# Antibody Fv variants against DNA endonuclease VII

Target, DNA endonuclease VII: MKLKNAQLAPIRIQMRAKQGGLCAVCQLPVPLDNAVLDHCHRHGALRGVLHRSCNSMLGVLENNRGRYGLGDDTQFSAFLTHAAAYIIRHKEPQTKFLHPTFLTEDEKRLKRNEKARKKRATSPAKVSK

Starting Fv, with heavy (HC) and light (LC) chains each numbered sequentially: VH: QVQLLQGGAGLLKPSETLSLTCAVYGGSIRDLSISWIRQPPGKGLEWIGEIIAAVLISYNPSLESRISISVDTSKNQVFLRVRFVTAADTAVYFCSGFYQSEESGEYIYIWGQGTMVTVSS VL: DIVMTQSPLSLPVTPGEPASISCRSSQSLLPRIRRLTLVWYLQKPGQAPHLLIYLVSNRASGVPGRFSGSGSGTDFTLKISRVEVEDVGVYYCMQNSLYSQTFGQGTKLEIK

Here is the predicted structure of the unmutated complex.
Amino acid sequence: MKLKNAQLAPIRIQMRAKQGGLCAVCQLPVPLDNAVLDHCHRHGALRGVLHRSCNSMLGVLENNRGRYGLGDDTQFSAFLTHAAAYIIRHKEPQTKFLHPTFLTEDEKRLKRNEKARKKRATSPAKVSK
Amino acid sequence: QVQLLQGGAGLLKPSETLSLTCAVYGGSIRDLSISWIRQPPGKGLEWIGEIIAAVLISYNPSLESRISISVDTSKNQVFLRVRFVTAADTAVYFCSGFYQSEESGEYIYIWGQGTMVTVSS
Amino acid sequence: DIVMTQSPLSLPVTPGEPASISCRSSQSLLPRIRRLTLVWYLQKPGQAPHLLIYLVSNRASGVPGRFSGSGSGTDFTLKISRVEVEDVGVYYCMQNSLYSQTFGQGTKLEIK
């Protein structure tokens, strides 16, 4: 059964209360003025009340999952389930080895110095035309 | 100050349809979640179903084929129908309301007085 | 489908002593599912249930301080620090989610 727009606000208020005033995704308090009523884009049914930002981020993830090879529900669910713990575990270095694309402050400084020497050596102003 | 008053027939024969009414006073059914709950004599509480904000309906899966919940918003009333009753449907039937107080932020759970329903043999 | 399991089902106590009732849910919060909203009710003989605790640990207005709720995940507890004669009745836990409500079997508290 499709809802009418006039029905949405009372539903959002009641659903938010049944969720204990917490966003259904991040589990943190969601003020009523920042609460949105989410639905599944596949089947249209209501899901829960989210922060506006959580709803937007979930939309980005769901709309782009296929583009990045996560179209399989099992893999997508596993990725979402474990991603937060993975990121939190690696807030601090777990190894002393750094990826070659990462530049330390010393490496950034050396790169800036090299660029400045090359610019002086090739400056058109010394040629004077 | 929301109150729930129950009405409806309490004595039925097997295969008849049970019809119960939950009238809401002191608040709008659009601002509440109303549940139907039953309790067979000497037994525990069993949730039958719920209507949220006079619109969203959910049923206990074990009963879903036989029950319906509906509303009359002009009368501020919620209805329960249970089809094809048997002796197993004999119970006290309650309606219960849920909402969050705007003033205190408290969660309010209120109950009607209950209606004894007996299904004779 | 969430099943709520209470223990014990019968709890005889002496007035003045503590009491504890356990409630276990068959499901915890899943990463993408709303958390369980756990409620405790007391049903005195001949009455409708009345609210004791909402949202796991919040006492309802008018409920004596000797009642407390706690728990997380799948395991929840109602404690009465000093049982009084007026506390006799059947205690129910209930989960109140967006799509269902389910009750535990009830715990009958009686005076020895």

All structures and binding effects described here are computed, not measured.

## HC CDR1 and CDR2

The first variant carries HC Ala53Leu, replacing an alanine that rests against target Pro10 and Ile11. It is a far poorer predicted binder than the starting design, which stays the current lead. No reliable bound arrangement emerges. Alanine's methyl group already reaches the target helix, so leucine probably needs more room than there is.

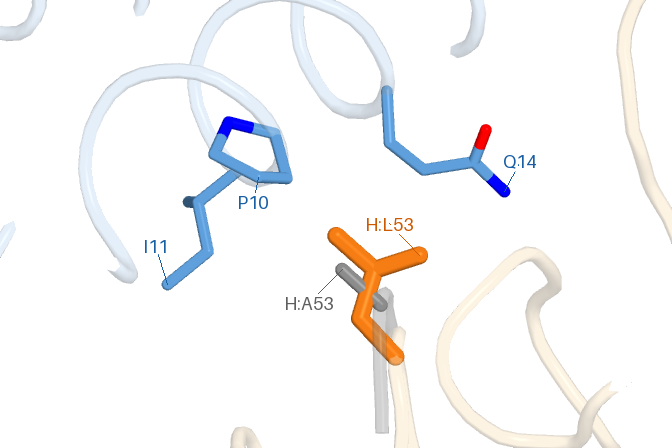
HC Ala53Leu beside target Pro10, Ile11 and Gln14, with the old side chain gray, the new one orange and target residues blue. Throughout, dashed lines are the polar contacts of just the one model drawn; the text counts only contacts that most of the models share.

HC Ser33Thr replaces a serine that hydrogen bonds to target Gln14 through both its backbone and its side chain. The modelled interaction gets stronger, and this variant becomes the current lead. Threonine keeps both bonds, so the contacts do not explain the gain. Its branched side chain may hold the hydroxyl more steadily.

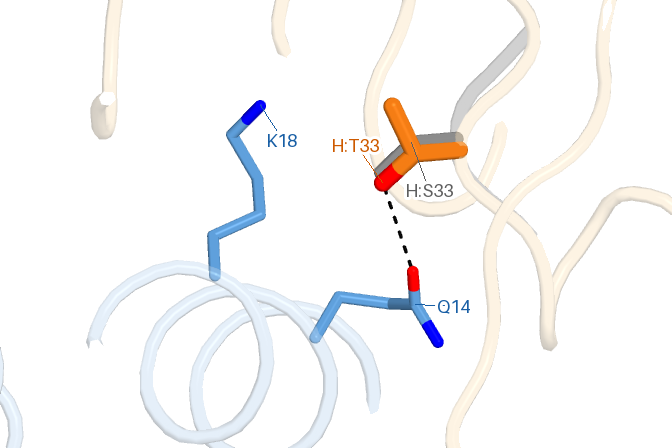
HC Ser33Thr with target Gln14 and Lys18.

The next variant combines HC Ala53Val, Leu56Phe and Tyr99Phe. In the current lead, HC Ala53 contacts target Pro10 and Ile11, HC Leu56 lies against target Leu46, and HC Tyr99 grazes target Gln14. The modelled interface deteriorates sharply, and the set is dropped.

HC Val53 adds target Gln14 to its contacts, HC Phe56 adds target Leu3 and Ile11, and HC Phe99 remains marginal. HC Phe98 gains a backbone hydrogen bond to target Gln14, but HC Thr33 loses its own. HC Val55 also leaves target Ile11, and LC Tyr99 loses a bond to the target Arg47 backbone. The added bulk may displace the loop's neighbours, though no single replacement can be blamed.

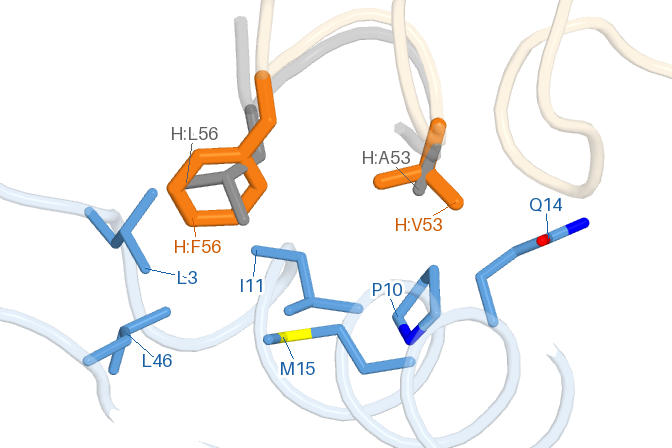
HC Ala53Val and Leu56Phe with target Leu3, Pro10, Ile11, Gln14, Met15 and Leu46.

## Around target Gln14 and Lys18

HC Thr33Ser is tried together with LC Arg35His and Asn96Asp. The old residues respectively hydrogen bond to target Gln14, lean on target Leu22 and hydrogen bond to target Lys18. The combination is predicted to be neutral, so the current lead stands.

LC Asp96 forms a salt bridge with target Lys18, while LC His35 finds no lasting partner. HC Ser33 keeps only its side-chain bond to target Gln14. Among other shifts, HC Asp31 loses its backbone bond to that glutamine and HC Ile52 loses contact with the lysine. The new charge pair may be offsetting these losses.

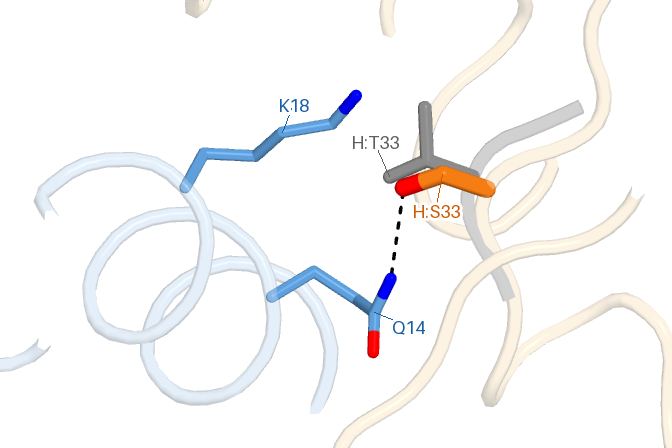
HC Thr33Ser with target Gln14 and Lys18.

Another variant joins HC Ala54Gly to LC Pro31Gly, Thr37Ile and Asn96Gln. HC Ala54 has no stable target contact, and LC Pro31 sits against target Gln27. LC Thr37 bonds to the target Lys18 backbone and contacts target Gln19, while LC Asn96 also bonds to the lysine. The result is a better predicted binder, and all four replacements enter the current lead.

LC Ile37 now lies against target Lys18 and Gln19, LC Gln96 only brushes the lysine, and neither glycine makes steady contact. HC Tyr107 loses its hydrogen bonds to target Gly20 and Gly21. With bonds disappearing, the contacts explain the gain poorly. Isoleucine may suit the nonpolar stems of the two target side chains, or the glycines may relax their loops.

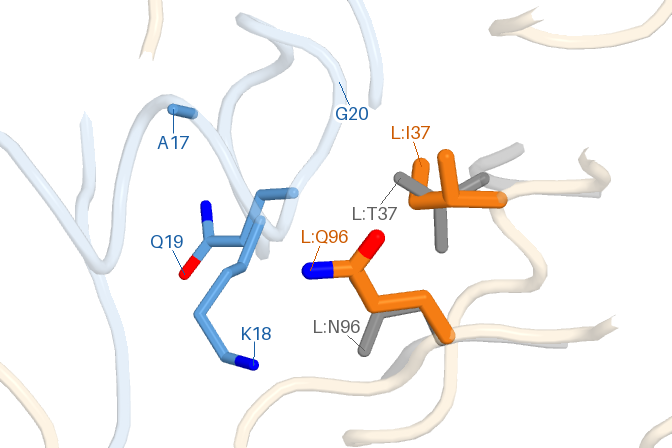
LC Thr37Ile and Asn96Gln with target Ala17, Lys18, Gln19 and Gly20.

HC Phe98Leu and Tyr107Trp come with LC Ile37Met and Tyr99Asn. HC Phe98 covers target Ala17 and Lys18, and HC Tyr107 both touches that alanine and bonds to its backbone. LC Ile37 meets target Lys18 and Gln19, while LC Tyr99 skims target Met15, Lys18 and Leu46. These replacements are expected to hurt and are not kept.

HC Trp107 preserves the backbone bond and spreads onto target Gly20 and Gly21, and HC Thr33 and Ala53 each gain a contact. However, HC Leu98 no longer reaches target Ala17, LC Met37 hardly meets the lysine, and LC Asn99 disengages. Looser packing around target Ala17 and Lys18 plausibly outweighs the gains.

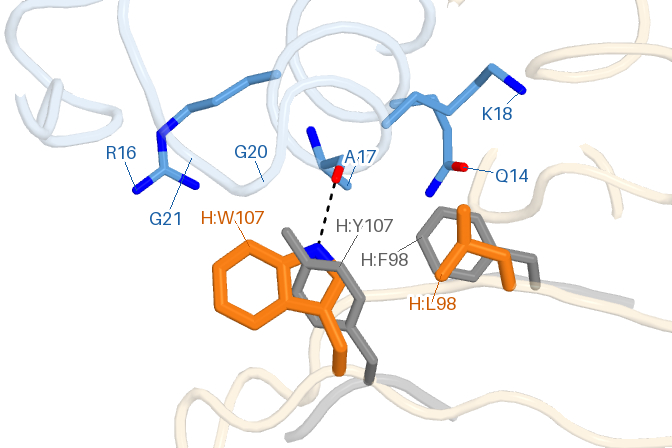
HC Tyr107Trp and Phe98Leu with target Gln14, Arg16, Ala17, Lys18, Gly20 and Gly21.

## HC CDR2 and its neighbours

HC Glu50Asp, HC Val55Phe and LC Tyr99Thr alter a salt bridge to target Lys18, a contact with target Gln7 and Ile11, and the light touches of LC Tyr99. The modelled interaction gets much weaker, leaving the current lead unchanged.

HC Asp50, one methylene shorter than glutamate, loses the salt bridge. HC Phe55 trades target Ile11 for Met1 and Leu3 while keeping Gln7, and LC Thr99 has no steady contact. The lost charge pair is a likely contributor, although it is not tested alone.

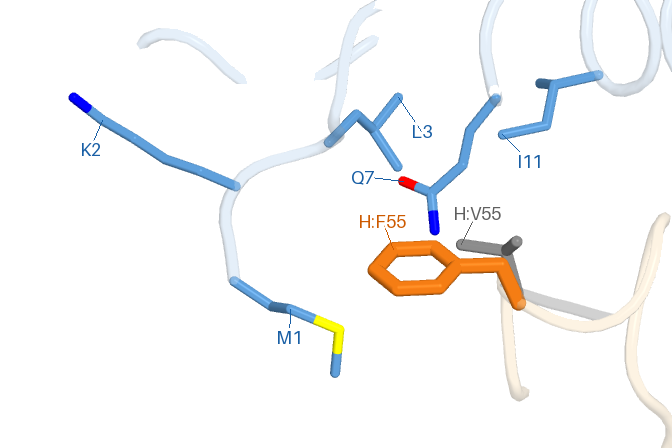
HC Val55Phe with target Met1, Lys2, Leu3, Gln7 and Ile11.

The following variant has HC Asp31Ser, HC Leu56Asn and LC Arg32Ser. HC Asp31 bonds through its backbone to target Gln14, HC Leu56 nestles against target Ile11 and Leu46, and LC Arg32 has no regular partner. Together they are predicted to be strongly deleterious and are discarded.

HC Ser31 loses the backbone bond, HC Asn56 only grazes target Leu46, and LC Ser32 stays out of contact. A few gains elsewhere, including a bond from LC Tyr99 to the target Arg47 backbone, do not compensate. A polar amide is probably a poor substitute for leucine on this hydrophobic patch.

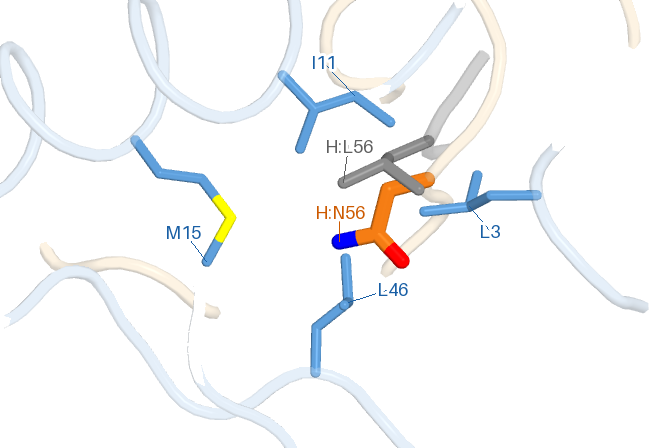
HC Leu56Asn with target Leu3, Ile11, Met15 and Leu46.

HC Ile52Tyr and Phe98Glu are paired with LC Tyr99Val. HC Ile52 lies across target Gln14 and Lys18, HC Phe98 across target Ala17 and Lys18, and LC Tyr99 sits at the fringe. This is a much poorer predicted binder and is set aside. The complex cannot be placed with confidence, so any cause is conjecture. Tyrosine may crowd the helix, and glutamate puts a charge where a nonpolar ring sat.

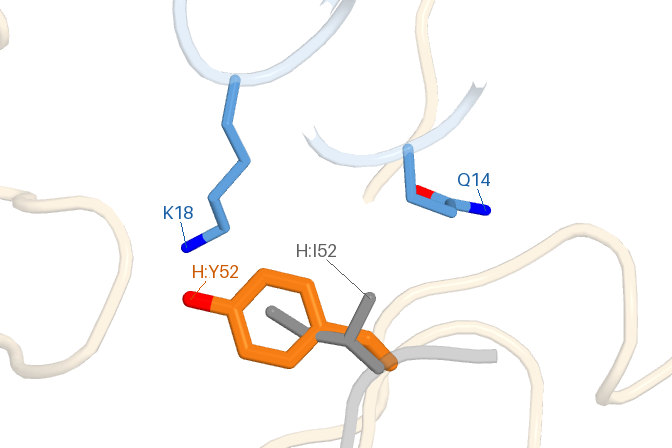
HC Ile52Tyr with target Gln14 and Lys18.

## LC CDR1 and HC contacts along the helix

HC Ala53Ser is combined with LC Ile33Asn and Arg35Leu. HC Ala53 still rests on target Pro10 and Ile11, LC Ile33 makes no sustained contact, and LC Arg35 now only skims target Ala24 and Gln27. The modelled interface improves, and the current lead takes on all three.

HC Ser53 retains alanine's contacts and adds a hydrogen bond to the target Pro10 backbone. LC Leu35 settles against target Gln19, Leu22, Ala24 and Gln27, while LC Asn33 stays uninvolved. A small hydroxyl at the helix and a hydrophobic side chain on this partly nonpolar loop are both plausible gains, but their shares are unknown.

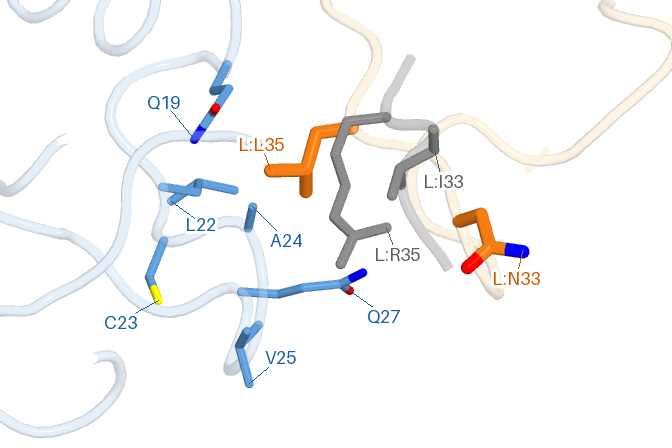
LC Arg35Leu and Ile33Asn with target Gln19, Leu22, Cys23, Ala24, Val25 and Gln27.

HC Phe98Tyr adds just a hydroxyl to the ring covering target Ala17 and Lys18. It is expected to hurt badly, so phenylalanine stays. HC Tyr98 keeps the lysine contact and gains a backbone bond to target Gln14, but loses target Ala17, as leucine did. Accommodating the hydroxyl may shift the ring out of a close fit.

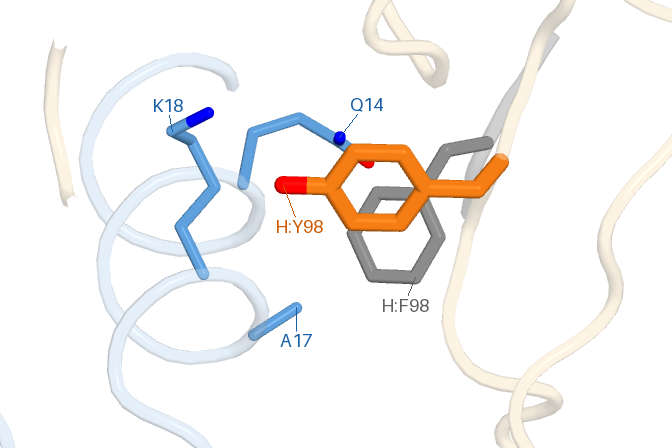
HC Phe98Tyr with target Gln14, Ala17 and Lys18.

HC Ser53His replaces the serine that bonds to the target Pro10 backbone and contacts target Ile11. The modelled interaction becomes far weaker, and serine is retained. As with leucine here, no dependable pose is found. Two large side chains of different polarity behave alike, which points to size as the limit.

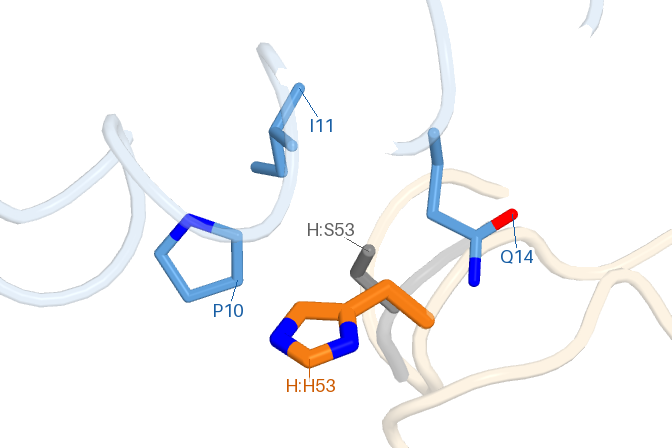
HC Ser53His with target Pro10, Ile11 and Gln14.

HC Ser53Asn changes the same contact, alongside HC Gln100Trp and LC Leu30Ser. HC Gln100 hydrogen bonds to target Arg16, and LC Leu30 brushes target Leu22 and Gln27. The modelled interface deteriorates greatly, and none is carried forward.

HC Asn53 keeps serine's bond and also reaches target Gln14, but HC Trp100 makes only glancing contacts and LC Ser30 remains peripheral. HC Val55 and Leu56 lose target Ile11 and Leu46 respectively, and the backbone partner of HC Tyr107 moves from target Ala17 to Gly20. Crowding at position 53 and the lost arginine bond could both contribute.

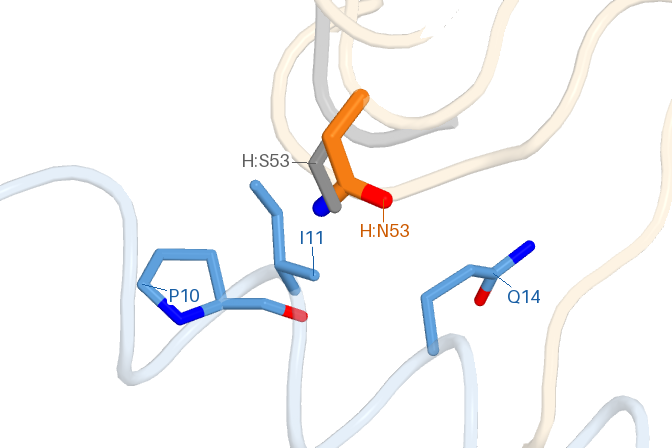
HC Ser53Asn with target Pro10, Ile11 and Gln14.

## HC CDR1 and LC CDR3

HC Asp31Asn and Thr33Ser accompany LC Gln96Asp and Leu98Gln. Both HC residues bond to target Gln14, LC Gln96 grazes target Lys18, and LC Leu98 lies against target Met15. Predicted binding is about unchanged, and the current lead is kept.

LC Asp96 again forms a salt bridge with the lysine, and LC Gln98 exchanges the methionine contact for a bond to the target Arg47 backbone. Both HC CDR1 backbone bonds to target Gln14 disappear, as do the lysine's contacts with HC Ile52 and LC Ser97. Gains and losses appear to cancel.

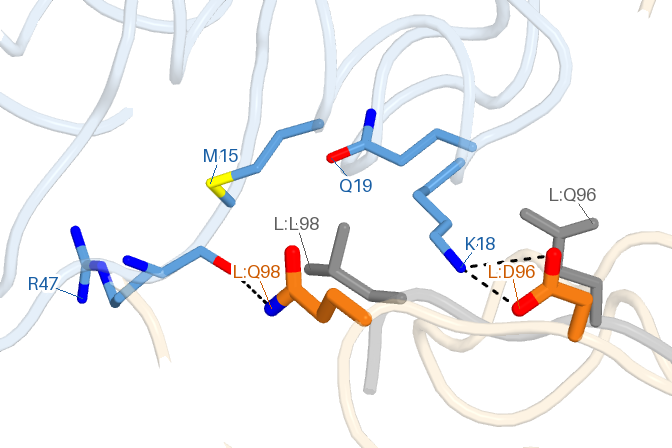
LC Leu98Gln and Gln96Asp with target Met15, Lys18, Gln19 and Arg47.

HC Thr33Arg and Ser53Gly are tried with LC Ile37Phe and Leu98Pro. The HC residues bond to target Gln14 and Pro10 respectively, LC Ile37 now lightly touches target Ala17 through Gly20, and LC Leu98 contacts target Met15. The set is predicted to be highly deleterious and is dropped. No credible pose remains to show why. Arginine and phenylalanine may crowd the interface, glycine removes a hydroxyl, and proline may distort LC CDR3.

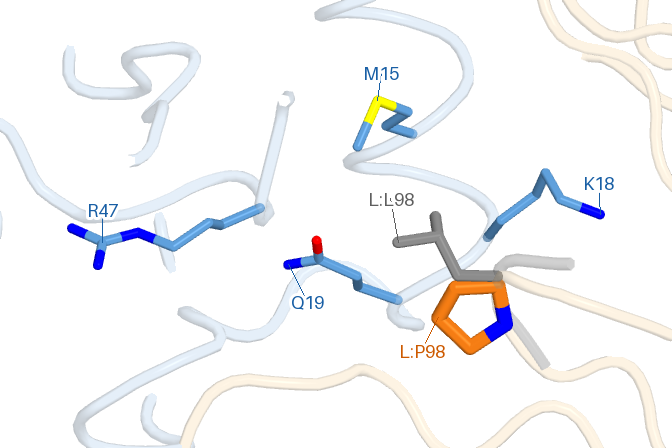
LC Leu98Pro, laid onto the earlier design's pose, with target Met15, Lys18, Gln19 and Arg47.

## The whole interface

The best design carries HC Ser33Thr, Ala53Ser and Ala54Gly with LC Pro31Gly, Ile33Asn, Arg35Leu, Thr37Ile and Asn96Gln. It is a far better predicted binder than the start, although confidence in its modelled interface is only moderate.

Final sequence: VH: QVQLLQGGAGLLKPSETLSLTCAVYGGSIRDLTISWIRQPPGKGLEWIGEIISGVLISYNPSLESRISISVDTSKNQVFLRVRFVTAADTAVYFCSGFYQSEESGEYIYIWGQGTMVTVSS VL: DIVMTQSPLSLPVTPGEPASISCRSSQSLLGRNRLLILVWYLQKPGQAPHLLIYLVSNRASGVPGRFSGSGSGTDFTLKISRVEVEDVGVYYCMQQSLYSQTFGQGTKLEIK

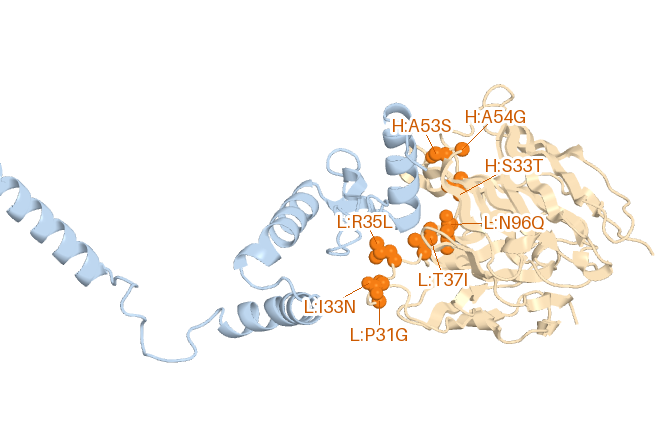
The final complex, with the target pale blue, the binder pale orange and side chains that differ from the start as orange spheres.

The predictions favor a close fit along the target helix, centred on Gln14 and Lys18. The glutamine takes hydrogen bonds from the HC Asp31 backbone and from HC Thr33, the only replacement predicted to help in isolation. The lysine pairs with HC Glu50, bonds to the LC Ser97 backbone and is flanked by nonpolar HC Ile52 and Phe98. HC Gln100 and Tyr107 add bonds to target Arg16 and the Ala17 backbone.

The favored design also has a small side chain at HC 53, facing target Pro10 and Ile11. Aliphatic residues cover the hydrophobic patches: HC Val55 and Leu56 at target Ile11 and Leu46, LC Leu98 at target Met15, and LC Leu35 at target Leu22 and Ala24.

The clearest things to avoid, according to the predictions, are bulk at HC 53 and tyrosine at HC 98. Evidence from combined replacements also argues against shortening HC Glu50, making HC 56 polar or placing aromatic rings at HC 52, 55 and 56. Extra contacts bring no predicted benefit in variants that give up existing ones along the helix.